# Nanobody substitutions against a phage head-tail adaptor

The target is a phage head-tail adaptor from Coprobacillaceae.

Target sequence: MRLSALKNYPVYEPVIEKDGEGVTTEKWIKRKSMLLEIWPASGKLQAEMYGERLNYILNMILPKNKDDDFRPTEKWGVNVYNQSIDEPDYRIISMKEYNRHYLYELEKIIK

Starting nanobody, numbered sequentially along the chain: QVQLVESGGGLVQPGRSLRLSCAASGYDLEFRYAAWYRQAPGKQRELVASIVGLYFIFYADSVKGRFTISRDNGKNTVYLQMNSLKPEDTAVYYCNVDEGKYWGQGTQVTVSS

Predicted structure:
Amino acid sequence: MRLSALKNYPVYEPVIEKDGEGVTTEKWIKRKSMLLEIWPASGKLQAEMYGERLNYILNMILPKNKDDDFRPTEKWGVNVYNQSIDEPDYRIISMKEYNRHYLYELEKIIK
Amino acid sequence: QVQLVESGGGLVQPGRSLRLSCAASGYDLEFRYAAWYRQAPGKQRELVASIVGLYFIFYADSVKGRFTISRDNGKNTVYLQMNSLKPEDTAVYYCNVDEGKYWGQGTQVTVSS
Repeated sequence: MRLSALKNYPVYEPVIEKDGEGVTTEKWIKRKSMLLEIWPASGKLQAEMYGERLNYILNMILPKNKDDDFRPTEKWGVNVYNQSIDEPDYRIISMKEYNRHYLYELEKIIK
Repeated sequence: QVQLVESGGGLVQPGRSLRLSCAASGYDLEFRYAAWYRQAPGKQRELVASIVGLYFIFYADSVKGRFTISRDNGKNTVYLQMNSLKPEDTAVYYCNVDEGKYWGQGTQVTVSS
């Protein structure tokens, strides 16, 4: 059984920029740290969906807060393990909204 | 297909305990949302307890300190331990996963002298 972790994690909004020569780059804007619960992808359905990529997938929960509707969405980044560098190491690839929480899947950003 | 099977209901005297179980098939519970609701005759179905992850647990005020929700991912099962039962706990108890999407058929709990 894999353990989940409840911590404050920084989240980042992506911005697409072009330089003076038209080269496209992706930049990250840090928005804030959020209290999130994260655990590795597992189980039969995720294994069938992701196959060999499963080792690069995380699940994430954000409880809804009636006083604050801020939440990351698809394509946003999360710094899960890379605490010494202020940039994300995972990207949100899916988001489902529920009445009392959001459920996300994250995929590792490979450079 | 998703199936939820509740068990553990029954007729008990006030002050006694029951443990409800909800076994899921066709759905990987893991740390995903699961909840217990109850409905007494003539009343609206109400949330009793819910759990998402290991750390985000909710209890209705009427059951706090008496009821405990838990999960066993090895058995793909969610539990509700109900201690110090009162007559007002009498209801059909329903297991729910995926926040209202999948429901069990319910198990009757009757607390009566």

The structures and binding effects described here are all computed, and none has been measured.

## 1. What does Glu30→Gln/Phe56→Tyr do?

Prediction: Computed binding goes down sharply, and no reliable pose emerges. In the starting design, the first baseline, binder Glu30 hydrogen-bonds to target Ser42 and the Gly43 backbone, while binder Phe56 rests against target Leu6, Glu37, Ile61 and Pro63. An added hydroxyl may suit that largely nonpolar patch poorly.

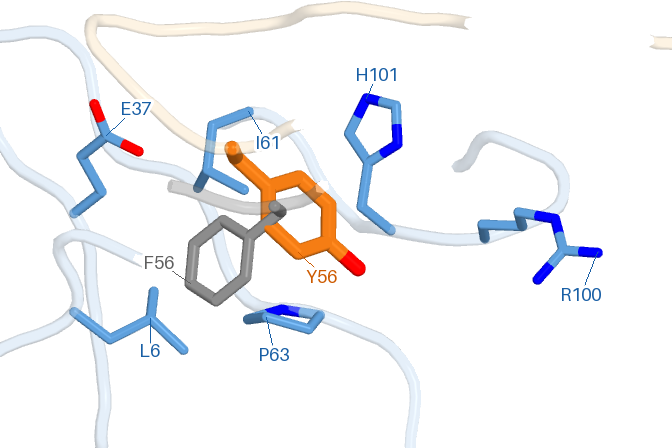
Phe56→Tyr near target Leu6, Glu37, Ile61 and Pro63, with the old side chain gray, the new one orange and target residues blue. Here and below, any dashes link polar atoms that lie close in one sampled model; some don't hold up in repeat predictions, and the text doesn't count them.

## 2. How does Glu30→Trp/Gly53→Asp fare?

Prediction: Predicted affinity falls steeply, with no dependable pose. Binder Gly53, in CDR2, only grazes target Glu37 and Ile61. Aspartate there could be repelled by that glutamate, and tryptophan cannot accept hydrogen bonds as binder Glu30 does.

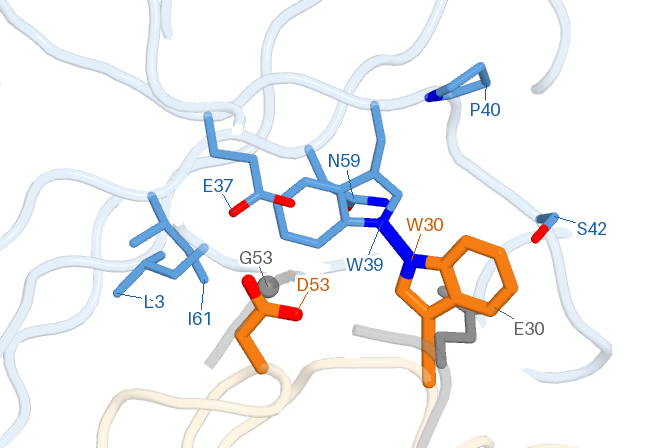
Glu30→Trp/Gly53→Asp near target Glu37, Trp39, Ser42 and Ile61.

## 3. What follows from Phe31→Tyr/Tyr33→Leu/Gly53→Asp?

Prediction: Computed binding drops far below the baseline, and placement is uncertain. Binder Phe31 originally lies against target Trp39, and binder Tyr33 against target His101. Altering these aromatic contacts could hurt, as could the acid near target Glu37.

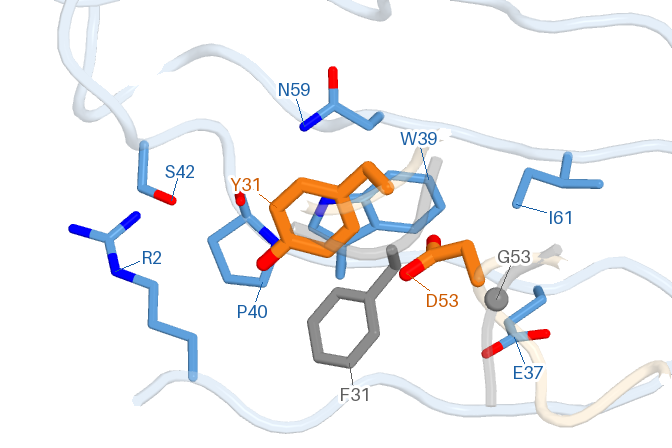
Phe31→Tyr/Gly53→Asp, overlaid on the baseline pose, near target Glu37, Trp39 and Ile61.

## 4. What about Glu30→Arg/Phe31→Tyr?

Prediction: The variant suffers a large fall in predicted affinity and cannot be placed confidently. Arginine reverses the charge of a hydrogen-bond partner of target Ser42, while tyrosine adds polarity beside target Trp39. Either could be responsible.

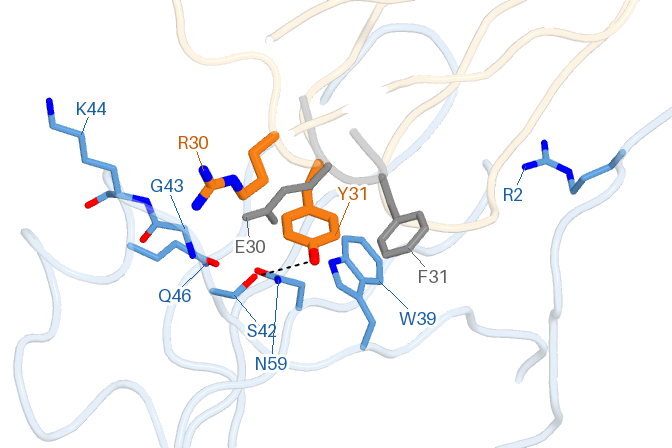
Glu30→Arg/Phe31→Tyr near target Trp39, Ser42 and Gly43.

## 5. What happens with Tyr33→Arg/Asp98→Leu?

Prediction: Computed binding goes down heavily, leaving no trustworthy pose. Leucine cannot reproduce the side-chain hydrogen bonding of binder Asp98, whose partner is target Tyr98. Arginine replaces the ring against target His101 and may be repelled by target Arg100.

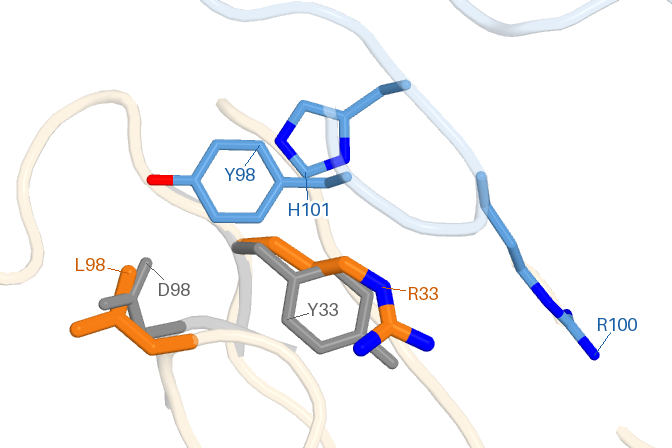
Tyr33→Arg/Asp98→Leu, overlaid on the baseline pose, near target Tyr98, Arg100 and His101.

## 6. How does Asp98→Trp/Glu99→Leu compare?

Prediction: Predicted affinity falls a long way, and the pose is unresolved. In the baseline, binder Glu99 hydrogen-bonds to target His101 and the backbone of Asn99 and Arg100. Swapping both CDR3 acids for hydrophobic residues probably deprives this target loop of polar partners.

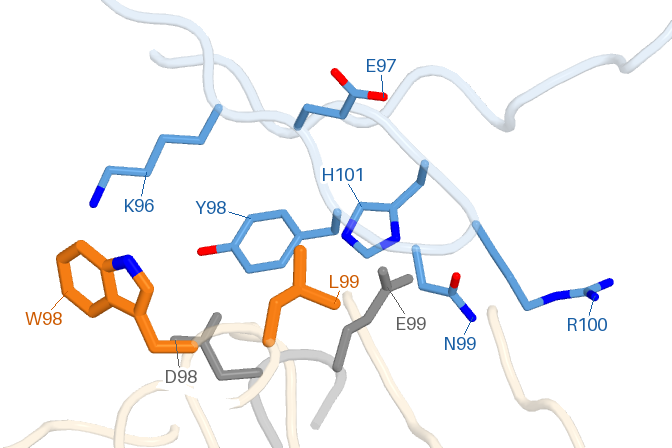
Asp98→Trp/Glu99→Leu near target Tyr98, Asn99, Arg100 and His101.

## 7. What does Glu30→Gln/Gly53→Tyr/Glu99→Leu do?

Prediction: Computed binding goes down greatly, without a convincing pose. The binder again loses its Glu99 carboxylate, and a ring replacing its Gly53 might crowd target Glu37 and Ile61.

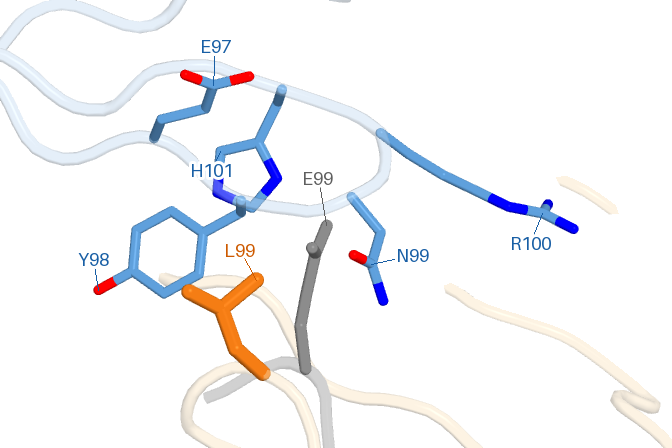
Glu99→Leu, overlaid on the baseline pose, near target Asn99, Arg100 and His101.

## 8. How does Asp28→Gln/Glu30→Tyr/Glu99→Trp fare?

Prediction: A steep fall in predicted affinity comes with an uncertain pose. Binder Asp28 originally touches target Gly43 and hydrogen-bonds to the Lys44 backbone. Replacing it along with both glutamates may disrupt polar attachments at both ends of the site.

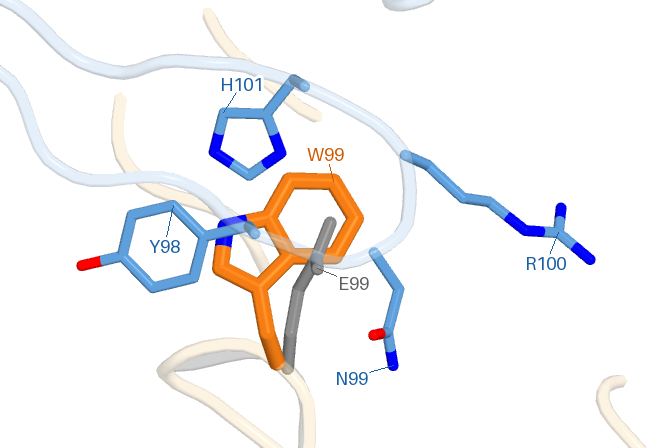
Glu99→Trp, overlaid on the baseline pose, near target Tyr98, Asn99, Arg100 and His101.

## 9. What follows from Asp28→Leu/Glu30→Leu/Tyr33→Glu?

Prediction: Computed binding ends up much lower, with no credible placement. Leucine side chains cannot hydrogen-bond to target Ser42, Gly43 or Lys44, and glutamate offers target His101 no ring to lean on.

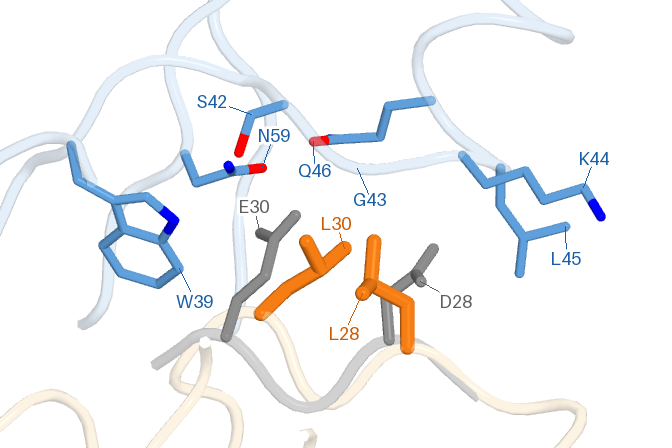
Asp28→Leu/Glu30→Leu, overlaid on the baseline pose, near target Ser42, Gly43 and Lys44.

## 10. What about Asp28→Thr/Tyr33→Ile?

Prediction: Predicted affinity falls, though less severely, and the pose remains doubtful. Threonine can still hydrogen-bond but may not reach the target Lys44 backbone. Isoleucine offers target His101 less surface than tyrosine does.

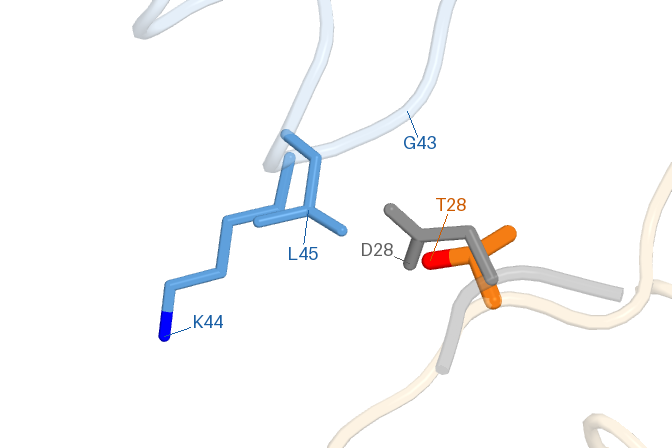
Asp28→Thr, overlaid on the baseline pose, near target Gly43, Lys44 and Leu45.

## 11. What happens with Val52→Leu/Leu54→Met?

Prediction: Computed binding goes up, and this variant becomes the baseline. Binder Leu52 keeps valine's contacts with target Ile61 and His101 and also reaches Pro63, plausibly filling the nonpolar patch better. Binder Met54 retains its backbone hydrogen bond to target Glu37.

Elsewhere, binder Phe56 gains target Leu35 and binder Glu99 settles against target Arg100, while binder Asp28 loses its bond to target Lys44. Neither substitution can be credited alone.

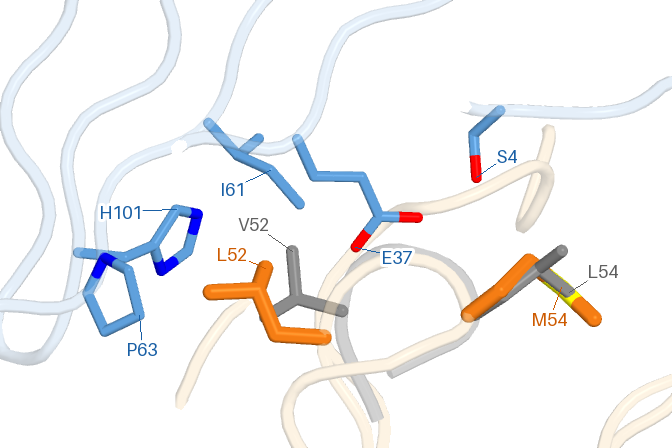
Val52→Leu/Leu54→Met near target Glu37, Ile61, Pro63 and His101.

## 12. How does Phe31→Tyr/Leu52→Thr compare?

Prediction: Predicted affinity falls. The pose shifts, with binder Tyr31 keeping target Trp39 but losing the baseline's contacts with Arg2 and Ser4. Binder Thr52 hydrogen-bonds to target His101 but gives up Pro63. Binder Tyr55 and Phe56 both leave target Leu6, and Phe56 also leaves Leu35. The lost packing seems to outweigh the new hydrogen bonds, including those from binder Asp28 to the backbone of target Lys44 and Leu45.

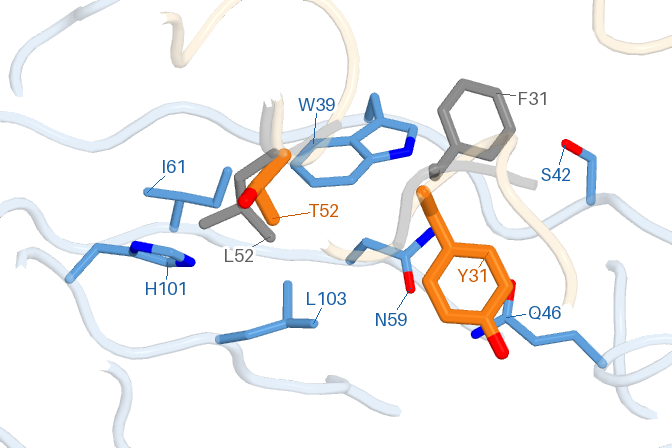
Phe31→Tyr/Leu52→Thr near target Trp39, Ile61 and His101, with the old binder overlaid on the new pose.

## 13. What does Tyr55→Arg/Glu99→Lys do?

Prediction: Computed binding goes down sharply, and no reliable pose is found. Arginine removes the ring that lies on target Leu6 and Glu37. Lysine puts a positive charge beside target Arg100, probably disrupting the hydrogen bonds of binder Glu99.

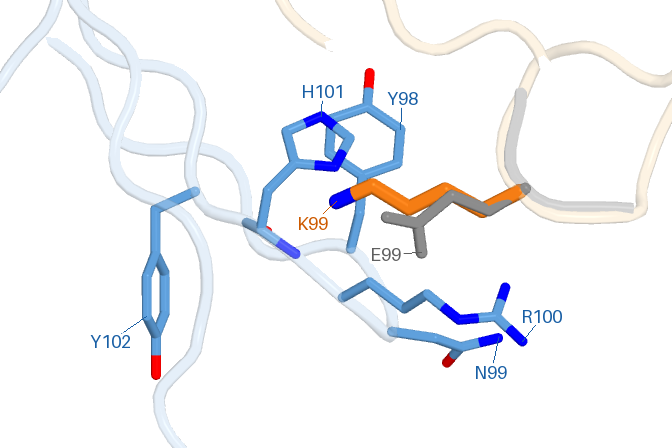
Glu99→Lys, overlaid on the baseline pose, near target Asn99, Arg100 and His101.

## 14. How does Glu30→Ile/Tyr33→Leu/Ile57→Thr fare?

Prediction: Predicted affinity falls steeply, with placement uncertain. In the current baseline, binder Glu30 forms a salt bridge with target Arg2, which isoleucine cannot do, and binder Tyr33 touches target Arg100 and His101. Binder Ile57 has no steady target contact, so any effect of replacing it may be indirect.

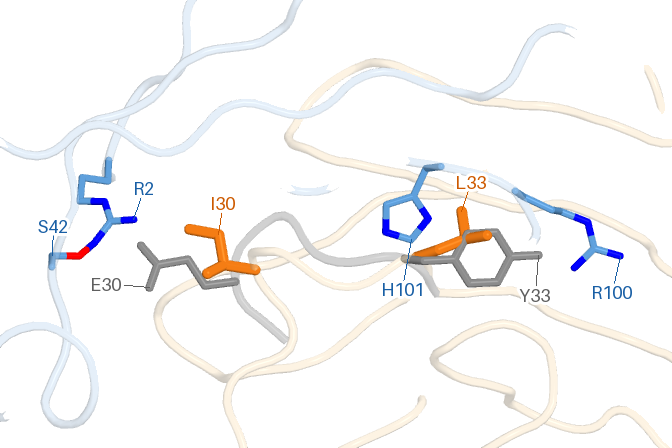
Glu30→Ile/Tyr33→Leu, overlaid on the baseline pose, near target Arg2, Arg100 and His101.

## 15. What follows from Glu30→Ile/Tyr33→Leu/Lys101→Asp?

Prediction: Predicted affinity rises, making this the new baseline. Binder Ile30 trades the salt bridge for nonpolar contact with target Trp39, and binder Leu33 keeps target Arg100 but not His101. Binder Phe31 leaves target Arg2 and Ser4 for Asn59 and Leu103, and its backbone hydrogen-bonds to target His101. Binder Glu99 loses target Tyr98.

Variant 14 shares the CDR1 substitutions, so the difference lies in keeping binder Ile57, adding binder Asp101, or both. Neither position touches the target steadily, so contacts do not explain the reversal.

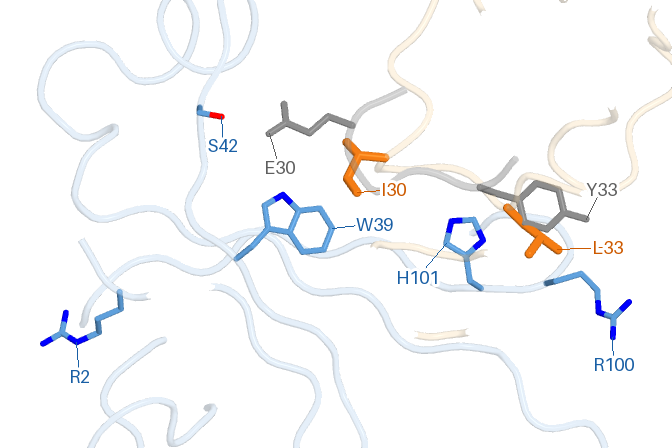
Glu30→Ile/Tyr33→Leu near target Arg2, Trp39, Arg100 and His101.

## 16. What about Ile30→Leu/Leu52→Phe?

Prediction: Computed binding goes down heavily, without a dependable pose. Phenylalanine may be too bulky for the space among target Ile61, Pro63 and His101, or leucine's different branching may fit target Trp39 less well.

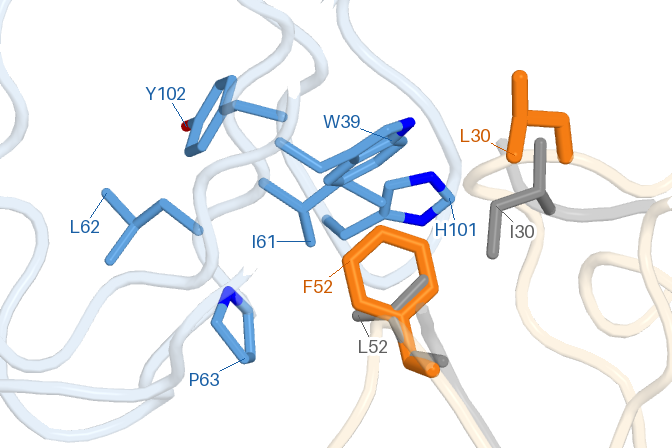
Ile30→Leu/Leu52→Phe, overlaid on the baseline pose, near target Trp39, Ile61, Pro63 and His101.

## 17. What happens with Leu33→Trp/Asp98→Ile?

Prediction: Predicted affinity falls. Binder Trp33 adds contact with target His101 and a hydrogen bond to the Arg100 backbone. Binder Ile98 lies against target Arg100, without aspartate's backbone bond to target Asn99. Binder Glu99 turns to target Tyr98 and Asn99 and loses its salt bridge with Arg100, which may cost more than the new contacts return.

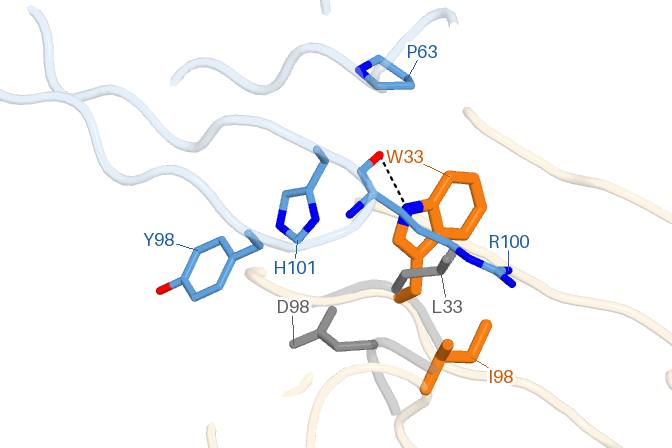
Leu33→Trp/Asp98→Ile near target Tyr98, Arg100 and His101.

## What does this target want from a binder?

The best design is variant 15, carrying Glu30→Ile/Tyr33→Leu/Val52→Leu/Leu54→Met/Lys101→Asp. Its predicted affinity is far above that of the start, and its modelled interface is moderately confident.

Final sequence: QVQLVESGGGLVQPGRSLRLSCAASGYDLIFRLAAWYRQAPGKQRELVASILGMYFIFYADSVKGRFTISRDNGKNTVYLQMNSLKPEDTAVYYCNVDEGDYWGQGTQVTVSS

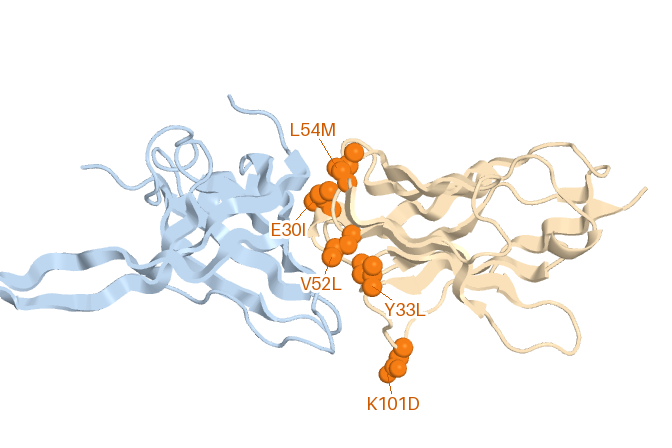
The final complex, target pale blue and binder pale orange, with side chains that differ from the start as orange spheres.

The predictions favor a nonpolar CDR2, with a medium aliphatic residue, Leu52, against target Ile61, Pro63 and His101. The binder's aromatic Tyr55 and Phe56 cover target Leu6 and its surroundings, while the backbones of binder Met54 and Tyr55 hydrogen-bond to target Glu37. In CDR1, the favored combination places hydrophobic Ile30 and Phe31 on target Trp39, Arg32 on target Tyr98 and Leu33 on target Arg100. In CDR3, acids are preferred: Asp98 bonds through its backbone to target Asn99, and Glu99 pairs with target Arg100.

The predictions disfavor every variant that replaces binder Gly53, Asp98 or Glu99, adds a hydroxyl to binder Phe31 or Phe56, or puts threonine or phenylalanine at binder position 52. Since substitutions always come in groups, these preferences are inferences, and even residues without target contacts may matter.